The target is the flagellar export protein FliJ from Paracoccaceae.

Target sequence: MKDRRLRQLLVLTDLIRDRSLENLRRAAAERDLTRALIAGLEAPPASDLPALAAAQVALSYQRWADERRRELNMQLARQMVSVAQRQAEARLAFGRAEVLHRLATPGRR

Starting antibody Fv, with heavy and light chains each numbered sequentially: VH: QITLKESGPTLVKPTQTLTLTCTVSGFSLTDNGVNWIRQPPGKALEWLGVIKIIGGKSYNAAFMSRLTITKDNSKNQVVLTMNNMDPVDTATYYCARATFPVVLSPFDYWGQGTLVTVSS VL: DIQMTQSPSSLSASVGDRVTITCKASQDITYNLAWYQQKPGKAPKLLIYDTINRATGVPDRFSGSGYGTDFTFTISSLQPEDIATYFCQQYKSSPATFGQGTKLEIK

Folding the sequences together gives this model.
């Protein structure tokens, strides 16, 4: 009777743990993509224009890229907070699952 | 308020040349490129080409032999010219603003579009 | 040319449902992927660019994810005004190309 209730709790806590891992993976992927977007601003786009016209395009690109970098850095800061929150949630979910798994074993390690 | 509006004929006979004008407002053609995109009835969008801020052009290779895009910065106008029209060119034609100051970009503002029918 | 393949071609869902649409590129496009909404007789509206970034004024229920060749667009809680056709677009390699669209209906 107690074993059935513990098994049902284990299924629930394992589902919560697995969900928390997926949430963390998704948040980390978004953060890493934002880092790639910021890194991509360093190289000006290729141009098929003569040198003087290419220089004007490069200057216009740099103005836009500087503003875009400011926006992406704010986005990255928010994403870093989200990753830290998802990490904390995952640690809790793992800790709870580990406790329940120990309770479900026959009192020995 | 950023707007784009396509204007020109809605019916063209096969072999004729199509000329469409995109009139922009709320931004300068010296700040953003303008693209032409078409949508055949019930089909996917097709990118035709772009005219960039300093007048450089890039065309989809599939249309490049019969396509010309020009602009007049002072009139806020971009003009599409497409030679030798065929019934398969029947589509809604859109002009759209490039979001990024590069050749390939998403498009943040679109005109309403104009349906061009090519038939005898 | 890079081909963009969407799935499903159509779907029906209830208000409040989570809706997922996928887009697959025939070649690596890194993160250069946008999503558009198009209502009948109207021009496309940009929703998502650079895979994850919402355009100005786009509600939080719209999101995107992916990298490389496999991309996902999600509406977290479907609203009645979300009835439309949705398209992906790549802007990695010329010519820019679009998916064939996914028609979304409310049941």
């Amino acid at each position: 009777m107690k074993d059935r209730r513990l098994r049902q709790l284990l299924v629930l806590t394992d589902l919560i743990r697995d969900r928390s891992l997926e949430n963390l993976r998704r948040a980390a992927a978004e953060r890493d993509l934002t880092r790639a977007l910021i890194a991509g601003l360093e190289a000006p786009p290729a141009s098929d224009l003569p040198a003087l016209a290419a220089a004007q395009v490069a200057l216009s690109y740099q103005r836009w890229a500087d503003e875009r970098r400011r926006e992406l850095n704010m986005q990255l800061a928010r994403q870093m907070v989200s990753v830290a929150q998802r990490q904390a949630e995952a640690r809790l979910a793992f800790g709870r699952a580990e406790v329940l798994h120990r309770l479900a074993t026959p009192g020995r390690r | 308020q950023i707007t784009l509006k396509e204007s020109g004929p809605t019916l063209v006979k096969p072999t004729q040349t199509l000329t469409l004008t995109c009139t922009v407002s709320g931004f300068s053609l010296t700040d953003n490129g303008v693209n032409w995109i078409r949508q055949p009835p019930g089909k996917a969008l097709e990118w035709l080409g772009v005219i960039k801020i300093i007048g450089g052009k890039s065309y989809n290779a599939a249309f490049m032999s019969r396509l010309t895009i020009t602009k007049d910065n002072s009139k806020n106008q971009v003009v599409l010219t497409m030679n030798n029209m065929d019934p398969v060119d029947t589509a809604t034609y859109y002009c759209a603003r490039a979001t990024f100051p590069v050749v390939l970009s998403p498009f943040d503002y679109w005109g309403q579009g104009t349906l061009v029918t090519v038939s005898s | 040319d890079i081909q963009m393949t969407q799935s499903p071609s159509s779907l029906s869902a209830s208000v409040g449902d989570r809706v997922t649409i996928t887009c697959k590129a025939s070649q690596d496009i890194t993160y250069n992927l946008a999503w558009y909404q198009q209502k009948p007789g109207k021009a496309p509206k940009l929703l998502i660019y650079d895979t994850i970034n919402r355009a100005t004024g786009v509600p939080d229920r719209f999101s995107g994810s992916g990298y490389g060749t496999d991309f996902t667009f999600t509406i977290s809680s479907l609203q009645p005004e979300d009835i439309a056709t949705y398209f992906c677009q790549q802007y990695k390699s010329s010519p820019a190309t679009f998916g064939q669209g996914t028609k979304l209906e409310i049941k």

All structures and effects on binding below are computed, so they are plausible estimates rather than measurements.

## Candidate 1: heavy Phe100 to Trp

Mutating heavy Phe100 to Trp in CDR-H3 ranks lower than the starting design, which remains the running best. Phe rests against target Trp64, whereas the Trp variant has no reliably predicted binding arrangement. The larger, rigid ring may be hard to fit there.

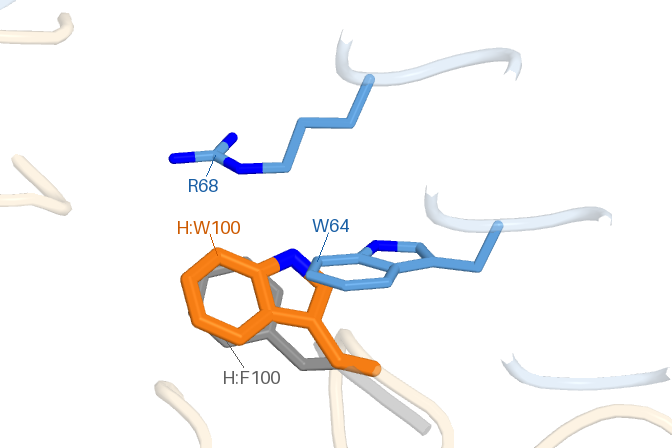
Heavy Phe100 to Trp near target Trp64 and Arg68, with the old side chain in gray, the new one in orange and target residues in blue. These views use one predicted model apiece and draw its polar contacts as dashes; a bond that most other predictions lack is treated as absent in the text.

## Candidate 2: light Asp50 to Tyr

Light Asp50 to Tyr, in CDR-L2, is predicted to weaken binding. Asp touches target Leu37 and forms a salt bridge with target Arg68. With Tyr, the antibody's placement is uncertain, plausibly because a bulky neutral ring cannot replace that charge pairing.

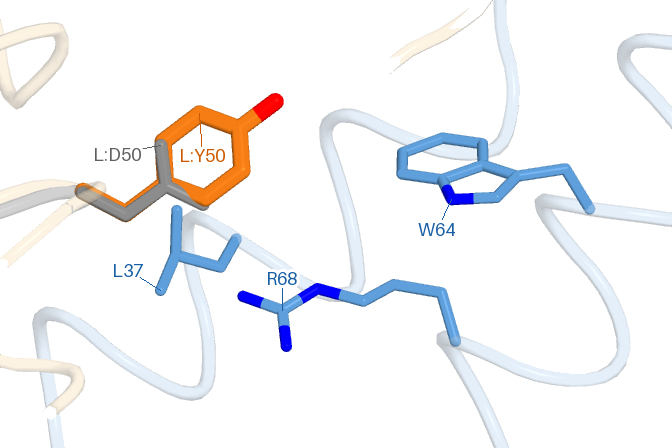
Light Asp50 to Tyr, overlaid on the earlier design's pose, with target Leu37, Trp64 and Arg68.

## Candidate 3: light Tyr49 to Phe

The framework mutation light Tyr49 to Phe comes out ahead in the prediction and becomes part of the running best. Tyr lies against target Arg68 and hydrogen bonds to it. Phe keeps the ring contact but loses the bond, while light Asn53 gains a hydrogen bond to the same arginine. Removing the hydroxyl may let Arg68 settle against a better placed partner.

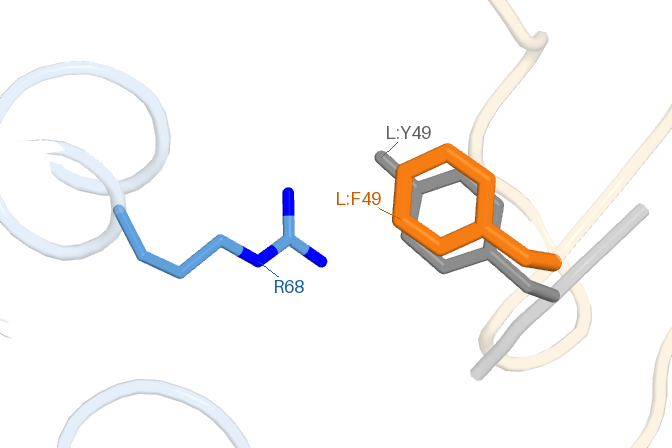
Light Tyr49 to Phe beside target Arg68.

## Candidate 4: light Ile52 to Tyr

The calculation strongly disfavors light Ile52 to Tyr in CDR-L2. Ile makes a hydrophobic contact with target Leu33, and no dependable complex emerges with Tyr. A long aromatic side chain with a polar tip probably fits poorly where a compact aliphatic one meets the helix.

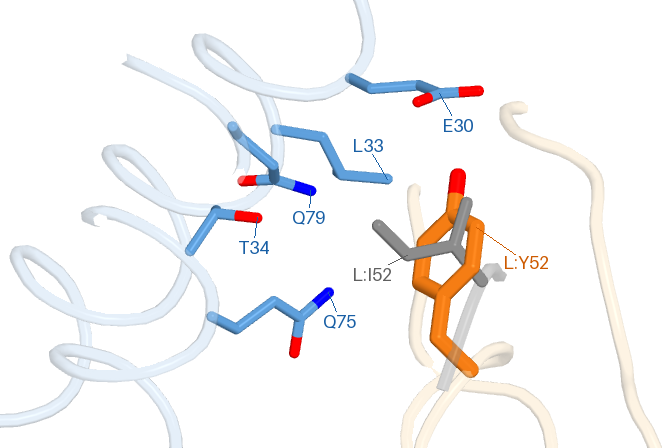
Light Ile52 to Tyr among target Glu30, Leu33, Thr34, Gln75 and Gln79.

## Candidate 5: heavy Pro101 to Val

Heavy Pro101 to Val, in CDR-H3, ranks far lower than the running best. Pro nestles against target Tyr61 and Trp64, while the Val variant cannot be placed with confidence. Val is also small and nonpolar, so the loss suggests that proline's ring shape or its restraint of the loop backbone matters.

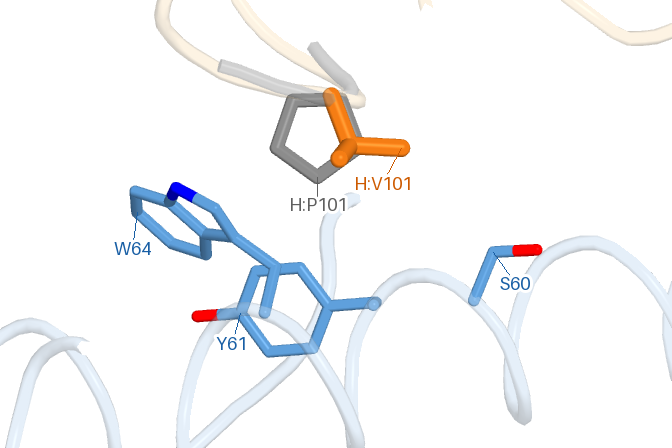
Heavy Pro101 to Val with target Ser60, Tyr61 and Trp64.

## Candidate 6: light Asp50 to Leu

For light Asp50 to Leu, the predicted effect is strongly negative. Leu could in principle suit target Leu37, which Asp touches, but it cannot keep the salt bridge to target Arg68. The modelled complex becomes unreliable, suggesting that hydrophobic surface is no substitute for the charge.

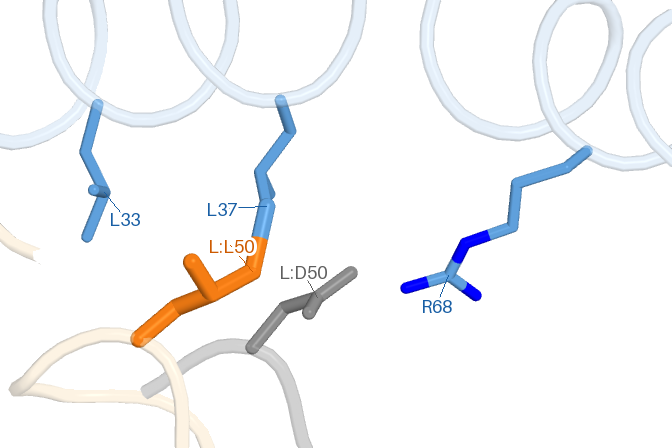
Light Asp50 to Leu near target Leu33, Leu37 and Arg68.

## Candidate 7: light Asp50 to Arg

Reversing the charge with light Asp50 to Arg comes out far behind in the prediction. The acidic partner of target Arg68 gives way to a long, positive side chain. Repulsion may add to the loss of the salt bridge, though the variant's pose is too uncertain to show this.

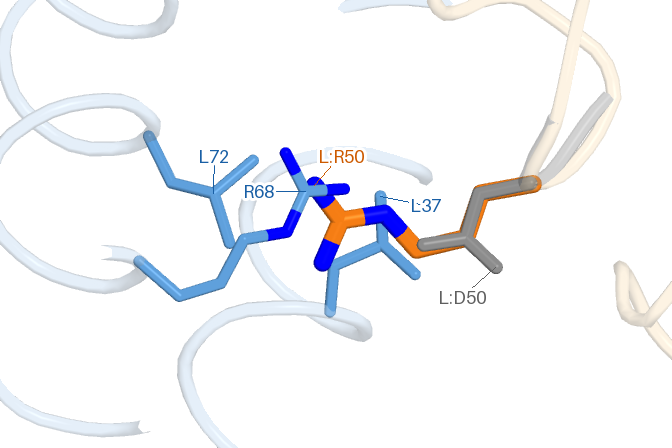
Light Asp50 to Arg, overlaid on the earlier design's pose, with target Leu37, Arg68 and Leu72.

## Candidate 8: light Tyr31 to Phe

In CDR-L1, light Tyr31 to Phe is predicted to weaken binding greatly. Tyr covers target Leu33, Ala36 and Leu37, and without its hydroxyl the antibody finds no convincing position. These nonpolar contacts do not explain why the hydroxyl should matter so much.

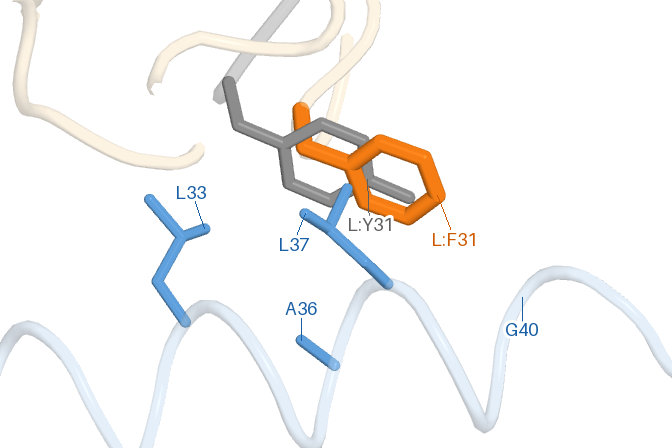
Light Tyr31 to Phe with target Leu33, Ala36, Leu37 and Gly40.

## Candidate 9: light Tyr31 to His

Light Tyr31 to His ranks about level with the running best, and Tyr is retained. His still reaches target Leu33 and Leu37 but not Ala36, and light Asn53 loses its hydrogen bond to target Arg68. Since His is tolerated and Phe is not, this position may prefer a ring that carries a polar group.

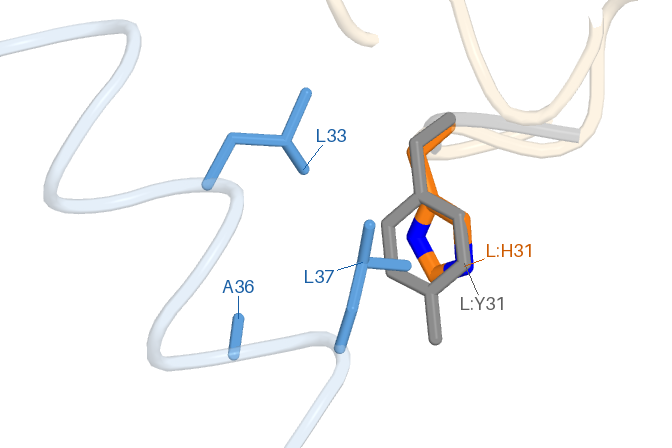
Light Tyr31 to His beside target Leu33, Ala36 and Leu37.

## Candidate 10: heavy Pro101 to Tyr

Heavy Pro101 to Tyr is sharply disfavored by the calculation. The fit of Pro against target Tyr61 and Trp64 gives way to a poorly defined complex. Both a small aliphatic and a large aromatic replacement fare badly, which supports the idea that proline's own geometry is needed.

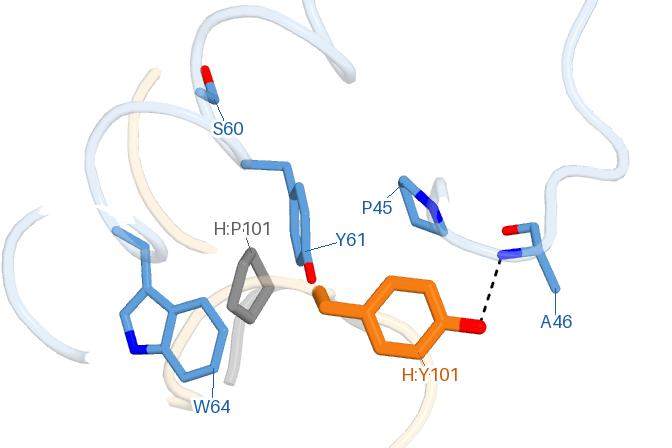
Heavy Pro101 to Tyr among target Pro45, Ala46, Ser60, Tyr61 and Trp64.

## Candidate 11: light Asn53 to Thr

The predicted effect of light Asn53 to Thr, in CDR-L2, is negative. Asn hydrogen bonds to target Arg68 and Gln75. Thr sits against Arg68 and still bonds to it, but the link to Gln75 disappears. Its shorter side chain seems unable to bridge these residues as the amide does.

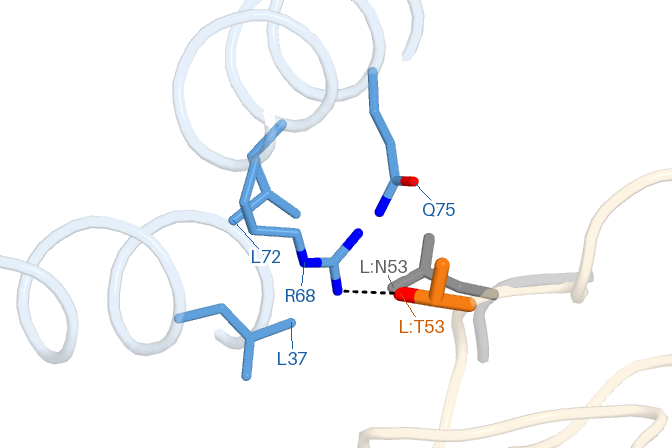
Light Asn53 to Thr with target Leu37, Arg68, Leu72 and Gln75.

## Candidate 12: light Asp50 to Pro

With light Asp50 to Pro, the design ranks far lower. Pro offers no charge to pair with target Arg68, and the prediction yields no trustworthy interface. It may also distort CDR-L2, but the missing carboxylate is the simplest explanation shared by Tyr, Leu, Arg and Pro.

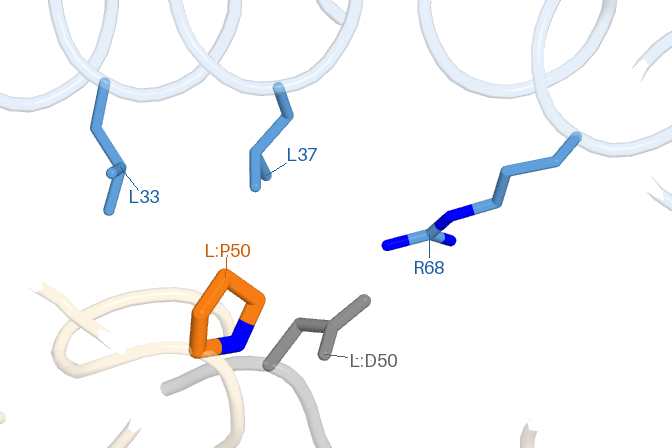
Light Asp50 to Pro near target Leu33, Leu37 and Arg68.

## Candidate 13: light Asn53 to Leu

Light Asn53 to Leu falls far behind in the prediction. Leu is roughly the shape of Asn, but its side chain cannot hydrogen bond to target Arg68 or Gln75, and the binding mode is left unresolved. The milder loss with Thr, which keeps the bond to Arg68, suggests that polar contacts are what count here.

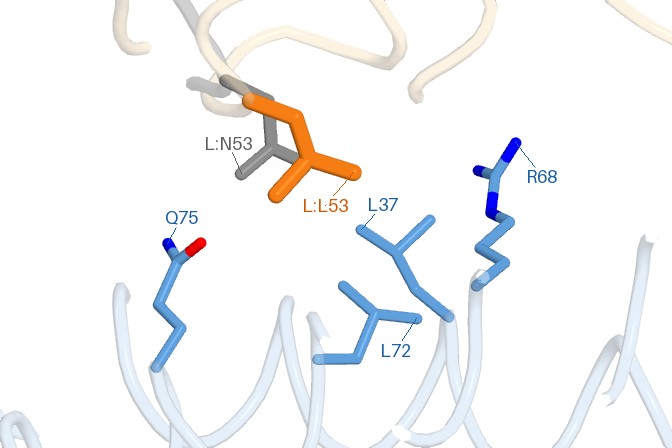
Light Asn53 to Leu with target Leu37, Arg68, Leu72 and Gln75.

## Candidate 14: light Thr51 to Val

Light Thr51 to Val, in CDR-L2, is predicted to strengthen binding and joins light Phe49 in the running best. Both side chains contact target Leu33. Val keeps the branched shape of Thr with a methyl in place of the hydroxyl, which likely makes a better match for the nonpolar leucine.

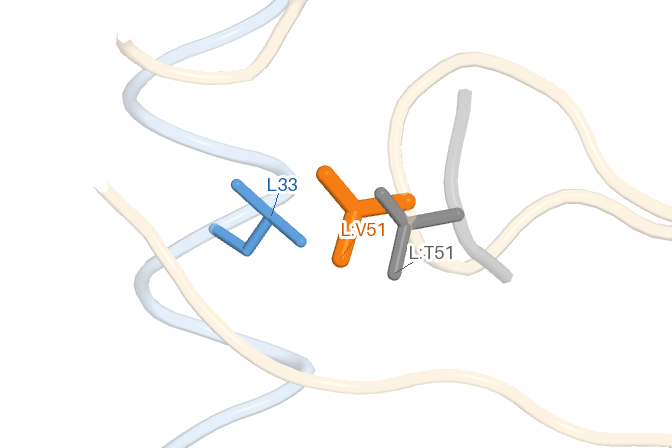
Light Thr51 to Val beside target Leu33.

## Candidate 15: heavy Phe100 to Arg

Heavy Phe100 to Arg is strongly favored by the calculation and is carried into the running best. Like Phe, Arg lies against target Trp64, and neighboring heavy Pro101 gains a contact with target Ser60. Arg also brings a positive charge close to target Arg68, which would normally be a cost. A cation-π interaction with Trp64 may outweigh it, or the flexible side chain may let the loop seat better than Phe or Trp does. The contacts alone do not account for the size of the gain.

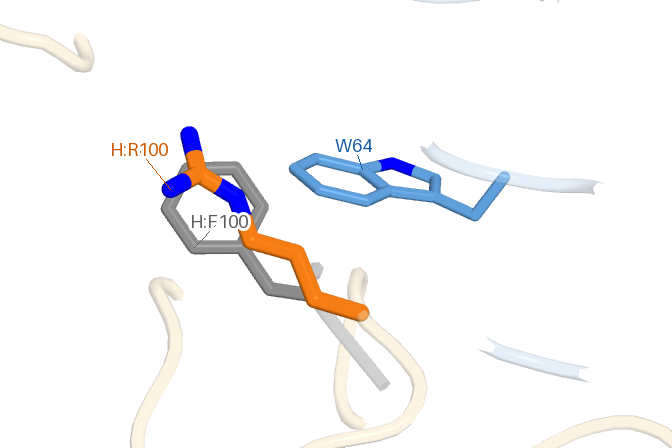
Heavy Phe100 to Arg beside target Trp64.

## The resulting design

Candidate 15 is the best overall and ranks far higher than the start. It combines light Tyr49 to Phe, light Thr51 to Val and heavy Phe100 to Arg, and its interface is predicted with confidence.

Final sequence: VH: QITLKESGPTLVKPTQTLTLTCTVSGFSLTDNGVNWIRQPPGKALEWLGVIKIIGGKSYNAAFMSRLTITKDNSKNQVVLTMNNMDPVDTATYYCARATRPVVLSPFDYWGQGTLVTVSS VL: DIQMTQSPSSLSASVGDRVTITCKASQDITYNLAWYQQKPGKAPKLLIFDVINRATGVPDRFSGSGYGTDFTFTISSLQPEDIATYFCQQYKSSPATFGQGTKLEIK

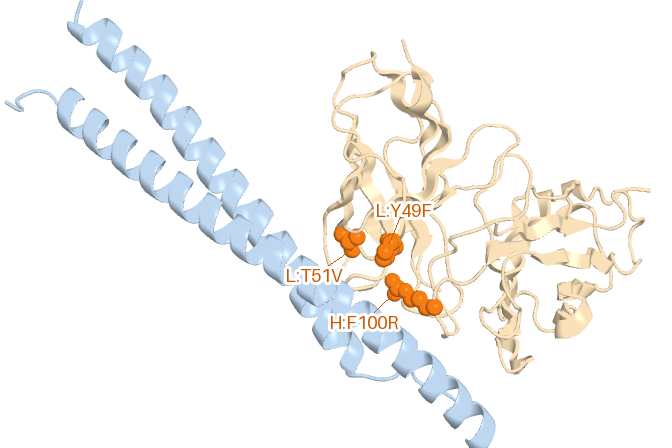
The whole final complex, with the target in pale blue, the antibody in pale orange and side chains that differ from the start as orange spheres.

## What the predictions favor against FliJ

Around target Arg68, the predictions favor an acid at light 50 for the salt bridge, Phe over Tyr at light 49, and an amide at light 53 that also reaches target Gln75. Beside target Trp64, they favor Arg at heavy 100 and Pro at heavy 101.

The helical patch of target Leu33, Ala36 and Leu37 is best served by compact aliphatic residues, Val at light 51 and Ile at light 52, together with a polar ring, Tyr or His, at light 31. Further contacts, untested by mutation, come from light Tyr67 on target Leu33, heavy Val102 on target Pro45 and Tyr61, and heavy Ile54 on target Gln56 and Val57.

The predictions argue against removing the charge at light 50, the hydrogen bonding at light 53 or the proline at heavy 101, and against introducing bulkier aromatics at light 52 or heavy 100. Hydroxyls need judging site by site: removing one is favored at light 49 and 51, but strongly disfavored when light Tyr31 becomes Phe.